The target is a DUF2283 domain-containing protein from Paenibacillus.

Target sequence: MIKYTYDRRILSIQETAAGRDVEFQIEFHEDNGLEAGLLDIQRQFDNNEVITDVMFYSYPHRKHLVVVRQDFYIDFVLALMKQRLLLSVQWE

Starting nanobody, numbered sequentially along the chain: QVQLVESGGGLVQAGGTLKLSCAASGSDPIMLSAAWYRQAPGKQRELVASININGETDYADSVKGRFTISKDNAENTLYLRMNSLKPEDTAVYYCKALVITPDDFDDYWGQGTQVTVSS

Computed backbone of the complex, before any changes:
């Protein structure tokens, strides 16, 4: 099992299991430039064959919904880490 | 705002059938993924069935083969068809859905509908 940490003053991340999907609700609490990292992640997934397996929805007030198939869960978490949106990722 | 309203519960004899509905209302709501949960007296709420954005379904082992979840995207309505009902299915049934509107998204819960299965 993978666990990760992030700075809760900067962003909130909530996971909800939905069958073979994980629904990430991500909110950035300030306009601190970190949303650009999530856009870069979206471009990475849009530029390959997984576009329907990782779906991005962006909303006002820096809210984002990302629906990720289980097969791409680790890929998405590591993408968050690569963009420095997470502080750590570890096996449990 | 967005509301989920369950209907179709009631009293039924063992072996009977019920069809639950959960309708979304509000400003242009779209259900992306949805599920039915149930809670019997003195027990924790448990997942009964789910349907994801791609229409893939999953079921608790205790209802597999007897219950069918479906979603009507045109009517923004979630259904649970319950066949071969048992007294153990007696519970308050709740719908839960991830709903998007033009301006926001969130998870919503209905108020619940009682299903009572008598022997």
């Amino acid at each position: 099992m993978i666990k990760y940490t992030y700075d809760r003053r900067i962003l909130s991340i909530q996971e909800t299991a939905a069958g073979r999907d994980v629904e990430f609700q991500i909110e950035f609490h300030e306009d601190n430039g970190l949303e650009a990292g999530l856009l870069d992640i979206q471009r990475q997934f849009d530029n390959n064959e997984v576009i329907t397996d990782v779906m991005f929805y962006s909303y006002p007030h820096r809210k984002h919904l990302v629906v990720v198939r289980q097969d791409f869960y680790i890929d998405f978490v590591l993408a968050l880490m690569k963009q420095r949106l997470l502080l750590s990722v570890q096996w449990e | 705002q967005v509301q989920l309203v369950e209907s179709g519960g009631g009293l039924v004899q063992a072996g009977g059938t019920l069809k639950l509905s959960c309708a979304a209302s509000g400003s242009d709501p779209i259900m992306l993924s949805a599920a039915w949960y149930r809670q019997a007296p003195g027990k924790q709420r448990e997942l009964v069935a789910s349907i994801n954005i791609n229409g893939e379904t999953d079921y608790a082992d205790s209802v597999k083969g007897r219950f069918t979840i479906s979603k009507d995207n045109a009517e923004n309505t979630l259904y649970l068809r319950m066949n071969s009902l048992k007294p153990e299915d007696t519970a308050v049934y709740y719908c839960k859905a991830l709903v998007i509107t033009p301006d926001d998204f969130d998870d919503y819960w209905g108020q619940g509908t009682q299903v009572t299965v008598s022997s």

The structures and binding effects described here, however plausible, are computed predictions and have not been measured.

## Round 1

Predicted binding under Asp104Met and Phe105His, both in the binder's CDR3, is severely impaired. Originally, Asp104 forms a salt bridge with target Lys63, while Phe105 rests against target Gln25, Tyr59, Lys63, His64 and Leu65 and makes a backbone hydrogen bond to Lys63. The variant has no reliable pose, and either substitution could be responsible. The starting sequence remains the working design.

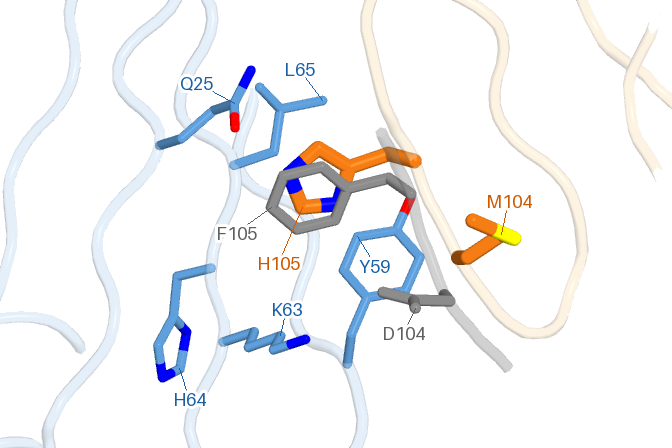
Asp104Met and Phe105His near target Tyr59, Lys63 and Leu65, with old side chains gray, new ones orange and target residues blue. Throughout, dashed lines are the polar contacts of just the one model drawn; the description keeps to bonds found in a majority of the models.

## Round 2

Modelled binding with Glu56Asn, in CDR2, worsens. Glu56 makes salt bridges with target Arg20 and Arg69. The variant cannot be placed with confidence, but a shorter, neutral side chain probably suits these arginines less well. Glu56 stays.

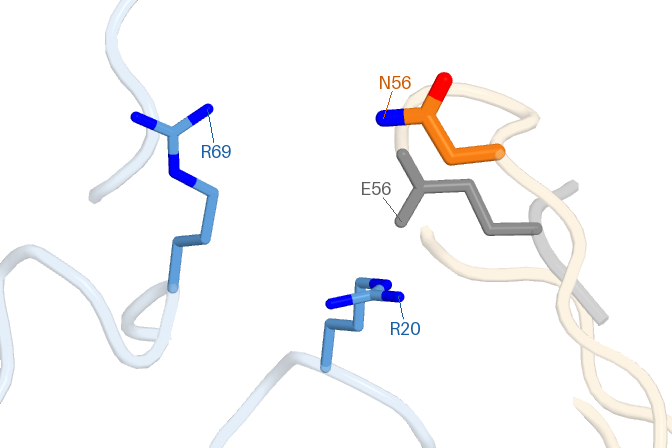
Glu56Asn beside target Arg20 and Arg69.

## Round 3

With Ile53Met, in CDR2, the binder is expected to bind more tightly. Ile53 lies against target Met55, whereas methionine meets Val67 instead. A longer, flexible hydrophobic chain may settle more easily onto these strands. Met53 joins the working design.

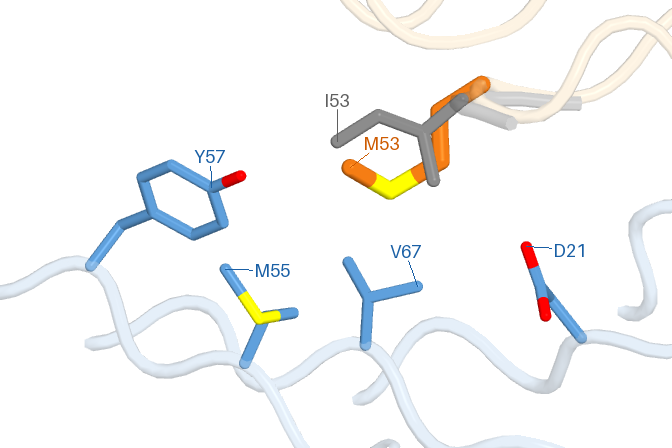
Ile53Met with target Met55, Tyr57 and Val67.

## Round 4

Adding Glu56Gly should make predicted binding much weaker. In the working design, Glu56 leans on target Arg20 and pairs with Arg69. Glycine yields no trustworthy pose and fares worse than asparagine did, perhaps because it removes the whole side chain along with the charge and loosens the loop. It is discarded.

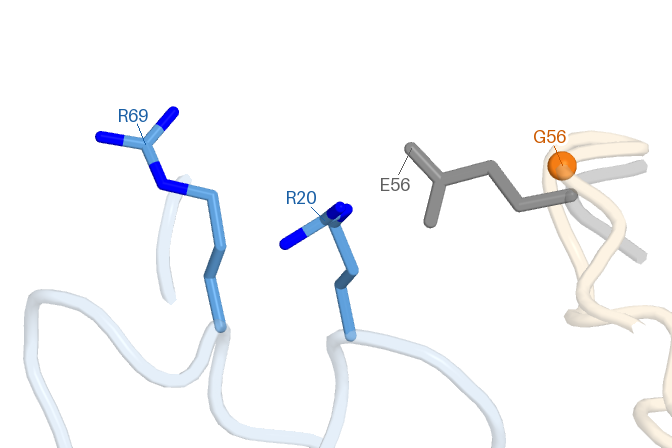
Glu56Gly beside target Arg20 and Arg69.

## Round 5

Following Met53Val, the complex shows greatly impaired binding in the prediction. Met53 reaches target Val67, but with valine the binder's placement is uncertain. Methionine, isoleucine and valine rank in order of length, suggesting that reach matters here. Met53 is kept.

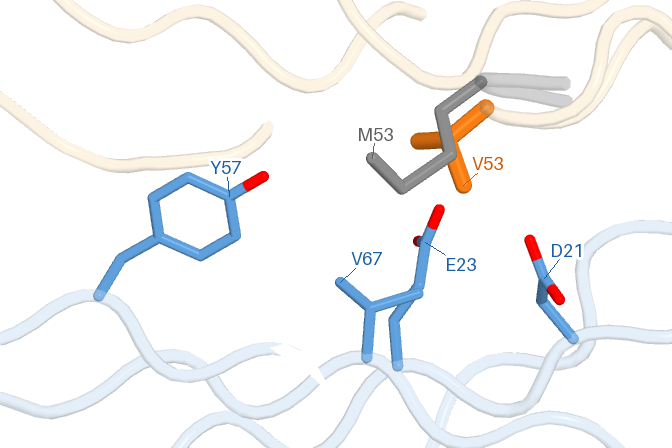
Met53Val, laid onto the earlier design's pose, near target Tyr57 and Val67.

## Round 6

Computed binding under Phe105Asn is impaired. Asparagine hydrogen-bonds to target Gln25 and still touches Tyr59 and Leu65, but loses the Lys63 and His64 contacts, including the backbone bond. Elsewhere, binder Ser33 switches its hydrogen bond from target Glu23 to Asp21, and binder Ile100 leaves Tyr59. A small amide apparently cannot replace the ring's broad surface, and Phe105 stays.

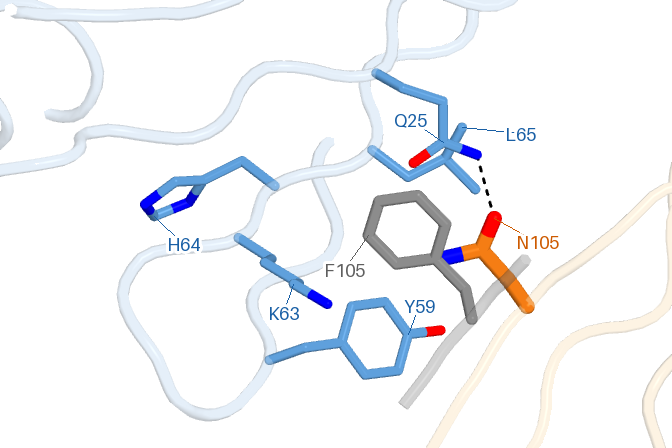
Phe105Asn among target Gln25, Tyr59, Lys63, His64 and Leu65.

## Round 7

Predicted binding with Leu98Tyr, in CDR3, worsens sharply. Leu98 fits against target Glu23 and Leu65. No dependable pose emerges for tyrosine, whose ring may be too bulky for this space, so the working design keeps leucine.

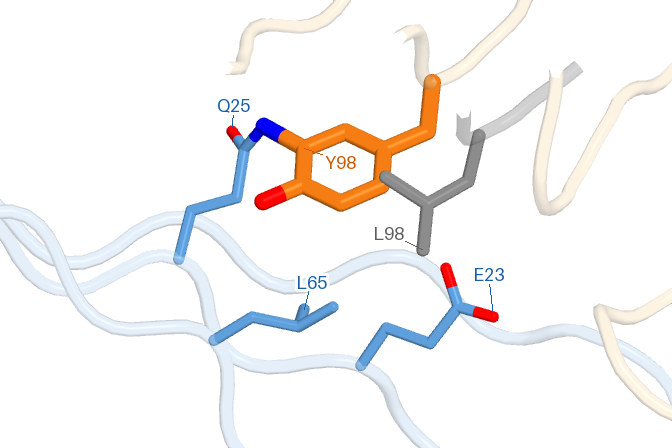
Leu98Tyr near target Glu23, Gln25 and Leu65.

## Round 8

With Asp104Pro, the binder is expected to bind far less tightly. Proline cannot reproduce aspartate's polar link to target Lys63, and it constrains the backbone just before binder Phe105. Either effect could matter, though the pose is too uncertain to say. The substitution is dropped.

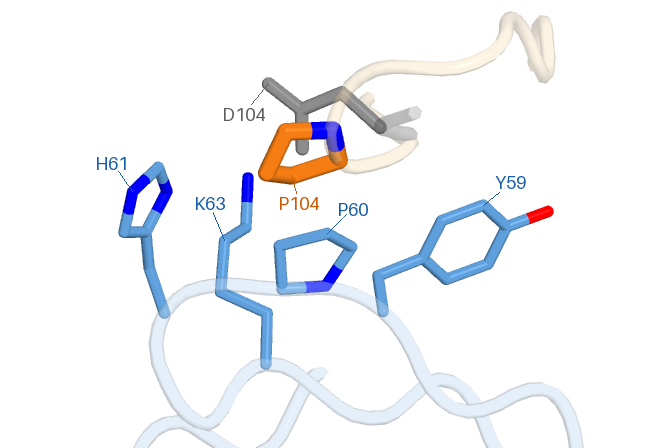
Asp104Pro, laid onto the earlier design's pose, near target Tyr59, Pro60 and Lys63.

## Round 9

Adding Lys96His and Asp103Asn, both in CDR3, should make modelled binding weaker. Before and after, binder position 96 only grazes target Thr16, and 103 only grazes Tyr59 and Pro60. Binder Leu32 loses its contact with target Tyr57, while an unfavorable approach between binder Asp107 and target Glu23 disappears. These shifts do not clearly explain the result, and neither substitution is kept.

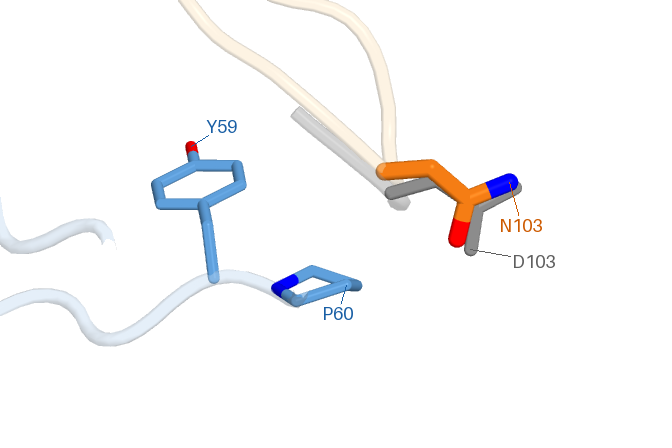
Asp103Asn beside target Tyr59 and Pro60.

## Round 10

Following Asn52Arg, in CDR2, the complex shows much poorer predicted binding. Asn52 nestles against target Ala18 and hydrogen-bonds to its backbone. Arginine instead forms a salt bridge with target Asp21, close to the like-charged Arg69. The binder also loses the hydrogen bond from Ser33 to target Glu23, Ile100's contact with Tyr59 and Phe105's backbone bond to Lys63. The new salt bridge seems to cost the wider fit, so Asn52 stays.

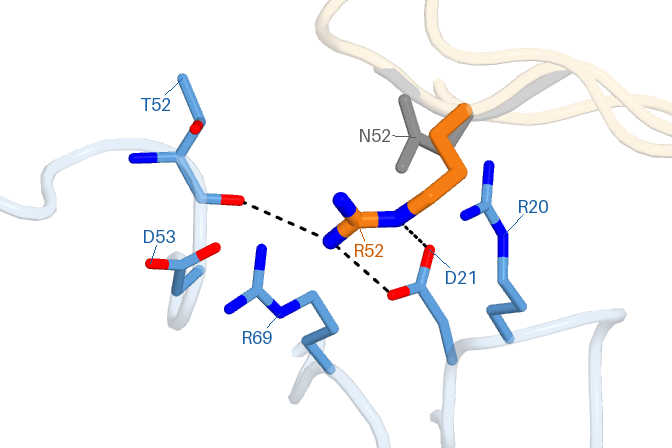
Asn52Arg near target Asp21 and Arg69, with the old binder laid onto the new pose.

## Round 11

Predicted binding under Leu32Phe in CDR1 and Pro102Met in CDR3 is improved. Leu32 touches only target Tyr57, whereas phenylalanine spreads across Glu23, Tyr57, Leu65 and Val67. Position 102 just brushes target Tyr59 with either residue. Binder Ser50 and Asp58 gain contacts around target Ala18 and Gly19, while binder Met53, Leu98 and Ile100 each lose one.

The ring's wider hydrophobic coverage is a plausible explanation, but neither substitution is tested alone. Both enter the working design.

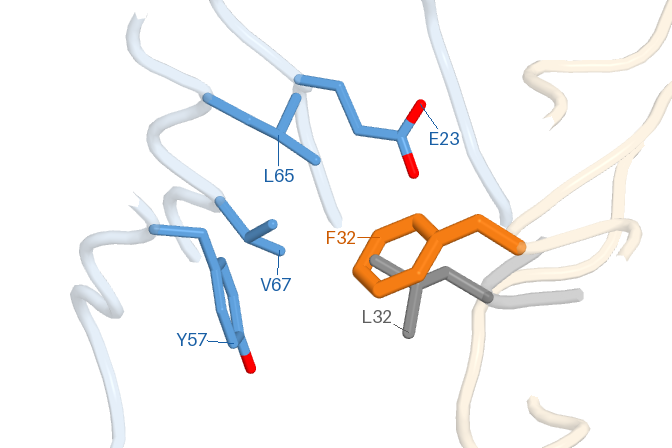
Leu32Phe with target Glu23, Tyr57, Leu65 and Val67.

## Round 12

Modelled binding with Thr101Met and Phe105Asp, in CDR3, worsens greatly. Thr101 hardly meets target Tyr59, while Phe105 covers the patch around Tyr59 and Leu65. The variant has no convincing pose. A charge on this largely nonpolar patch is a likely cause, although Thr101Met may contribute. Both are discarded.

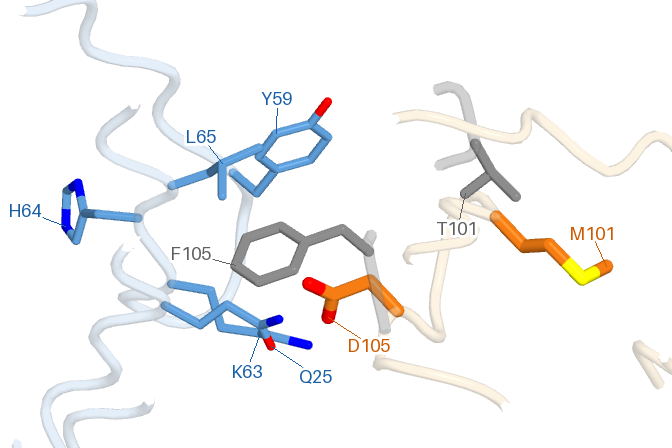
Phe105Asp and Thr101Met, laid onto the earlier design's pose, near target Tyr59, Lys63 and Leu65.

## Round 13

With Leu98Asn, the binder is expected to bind much less tightly. Leu98 now contacts only target Leu65, yet replacing it leaves the pose unresolved. Taken with the tyrosine result, this suggests a need for a medium-sized nonpolar side chain. Leu98 remains.

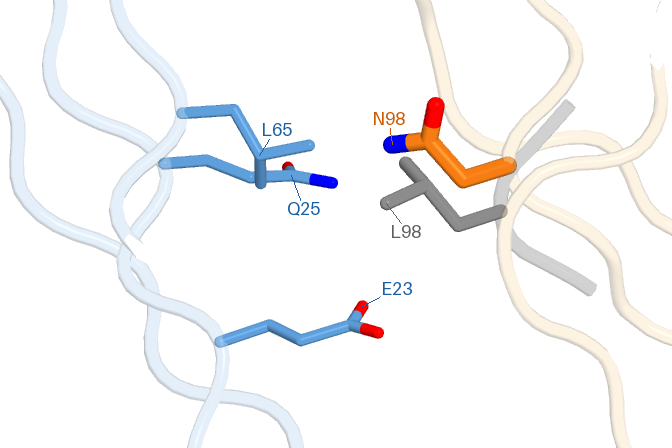
Leu98Asn near target Glu23, Gln25 and Leu65.

## Round 14

Adding Asp103Leu and Asp104Asn should make little difference to predicted binding. Asp103 rests on target Pro60, whereas leucine only skims Pro60 and Tyr59. Asn104 replaces the salt bridge to target Lys63 with a hydrogen bond. A neutral polar partner may therefore suffice there, at least alongside Leu103. The working design is unchanged.

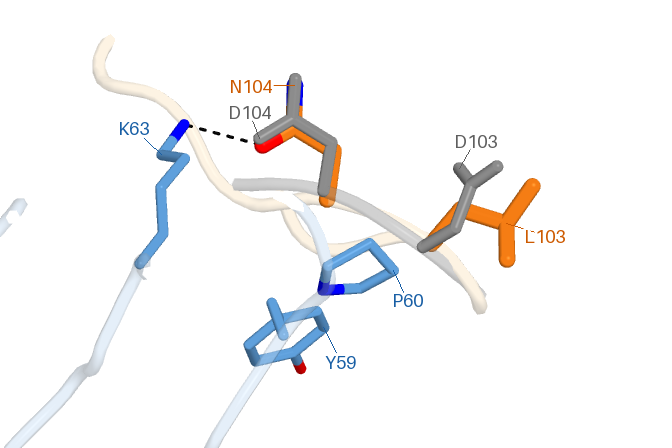
Asp103Leu and Asp104Asn with target Tyr59, Pro60 and Lys63.

## Round 15

Following Asn54Arg, in CDR2, the complex shows improved computed binding. Asn54 has no lasting target contact. Arginine forms a salt bridge with target Asp21 and hydrogen-bonds to the backbone of target Thr52, despite lying against the like-charged Arg69. Binder Met53 now touches both Met55 and Val67 on the target, and binder Asn52 regains its bond to Ala18, although binder Phe32 and Ser50 give up some contacts.

Arginine at binder position 52 also reached Asp21, but displaced a useful residue. Here it appears to add to the existing fit, and it joins the working design.

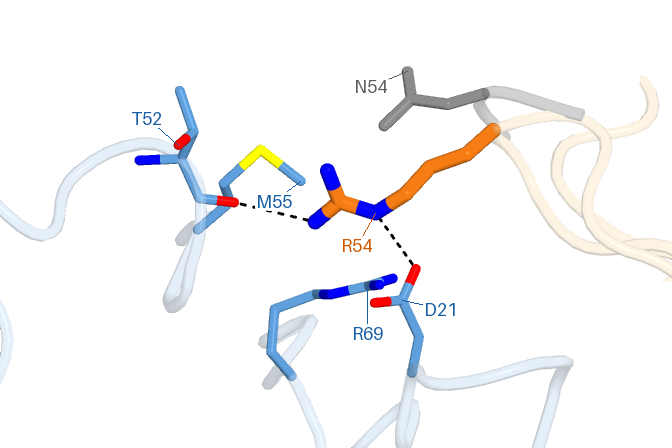
Asn54Arg with target Asp21, Thr52, Met55 and Arg69.

## Round 16

Predicted binding under Phe105Met is impaired. Methionine keeps the contacts with target Gln25, Tyr59, His64 and Leu65, and the backbone bond to Lys63, but no longer lies against that lysine. Binder Asp103 also leaves target Pro60. Hydrophobicity alone seems insufficient without the flat ring, so Phe105 stays.

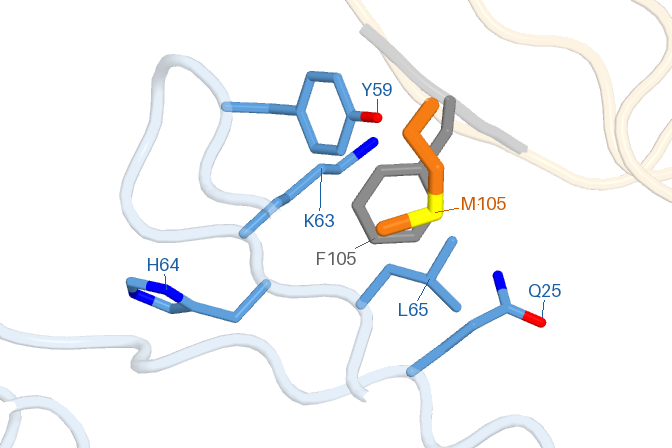
Phe105Met among target Gln25, Tyr59, Lys63, His64 and Leu65.

## What the target wants

The best design carries Leu32Phe, Ile53Met, Asn54Arg and Pro102Met. It has a confidently modelled interface and is predicted to bind far better than the starting nanobody.

Final sequence: QVQLVESGGGLVQAGGTLKLSCAASGSDPIMFSAAWYRQAPGKQRELVASINMRGETDYADSVKGRFTISKDNAENTLYLRMNSLKPEDTAVYYCKALVITMDDFDDYWGQGTQVTVSS

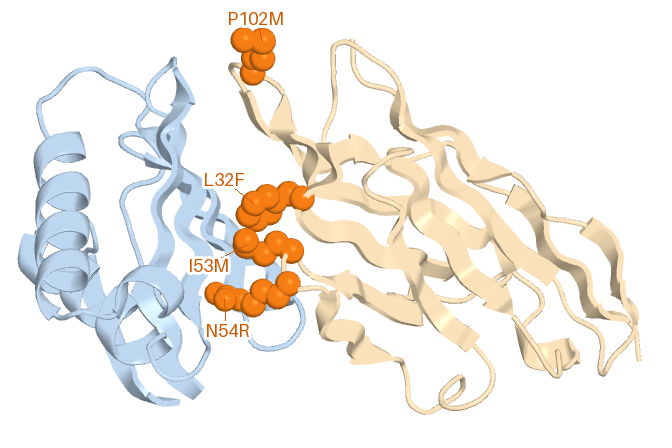
The final complex, with the target pale blue, the binder pale orange and side chains that differ from the start as orange spheres.

The predictions favor hydrophobic coverage of the target strands bearing Met55, Tyr57, Tyr59, Leu65 and Val67. On the binder, that means an aromatic ring at 105, a compact leucine at 98 and a long methionine at 53. Phenylalanine at 32 also appears to suit this surface, though its benefit is not separated from that of Met102.

Around this patch, they favor matched polar partners: binder Glu56 for target Arg69 and Arg20, Arg54 for Asp21, Asn52 for the Ala18 backbone, and aspartate or possibly asparagine at 104 for Lys63. Binder Ser33 and Asp107 add hydrogen bonds to target Glu23 and Gln25 respectively, but neither is varied.

The predictions disfavor replacing binder Phe105, putting bulky or polar residues at 98, shortening 53, removing the acid at 56, and placing proline at 104 or arginine at 52.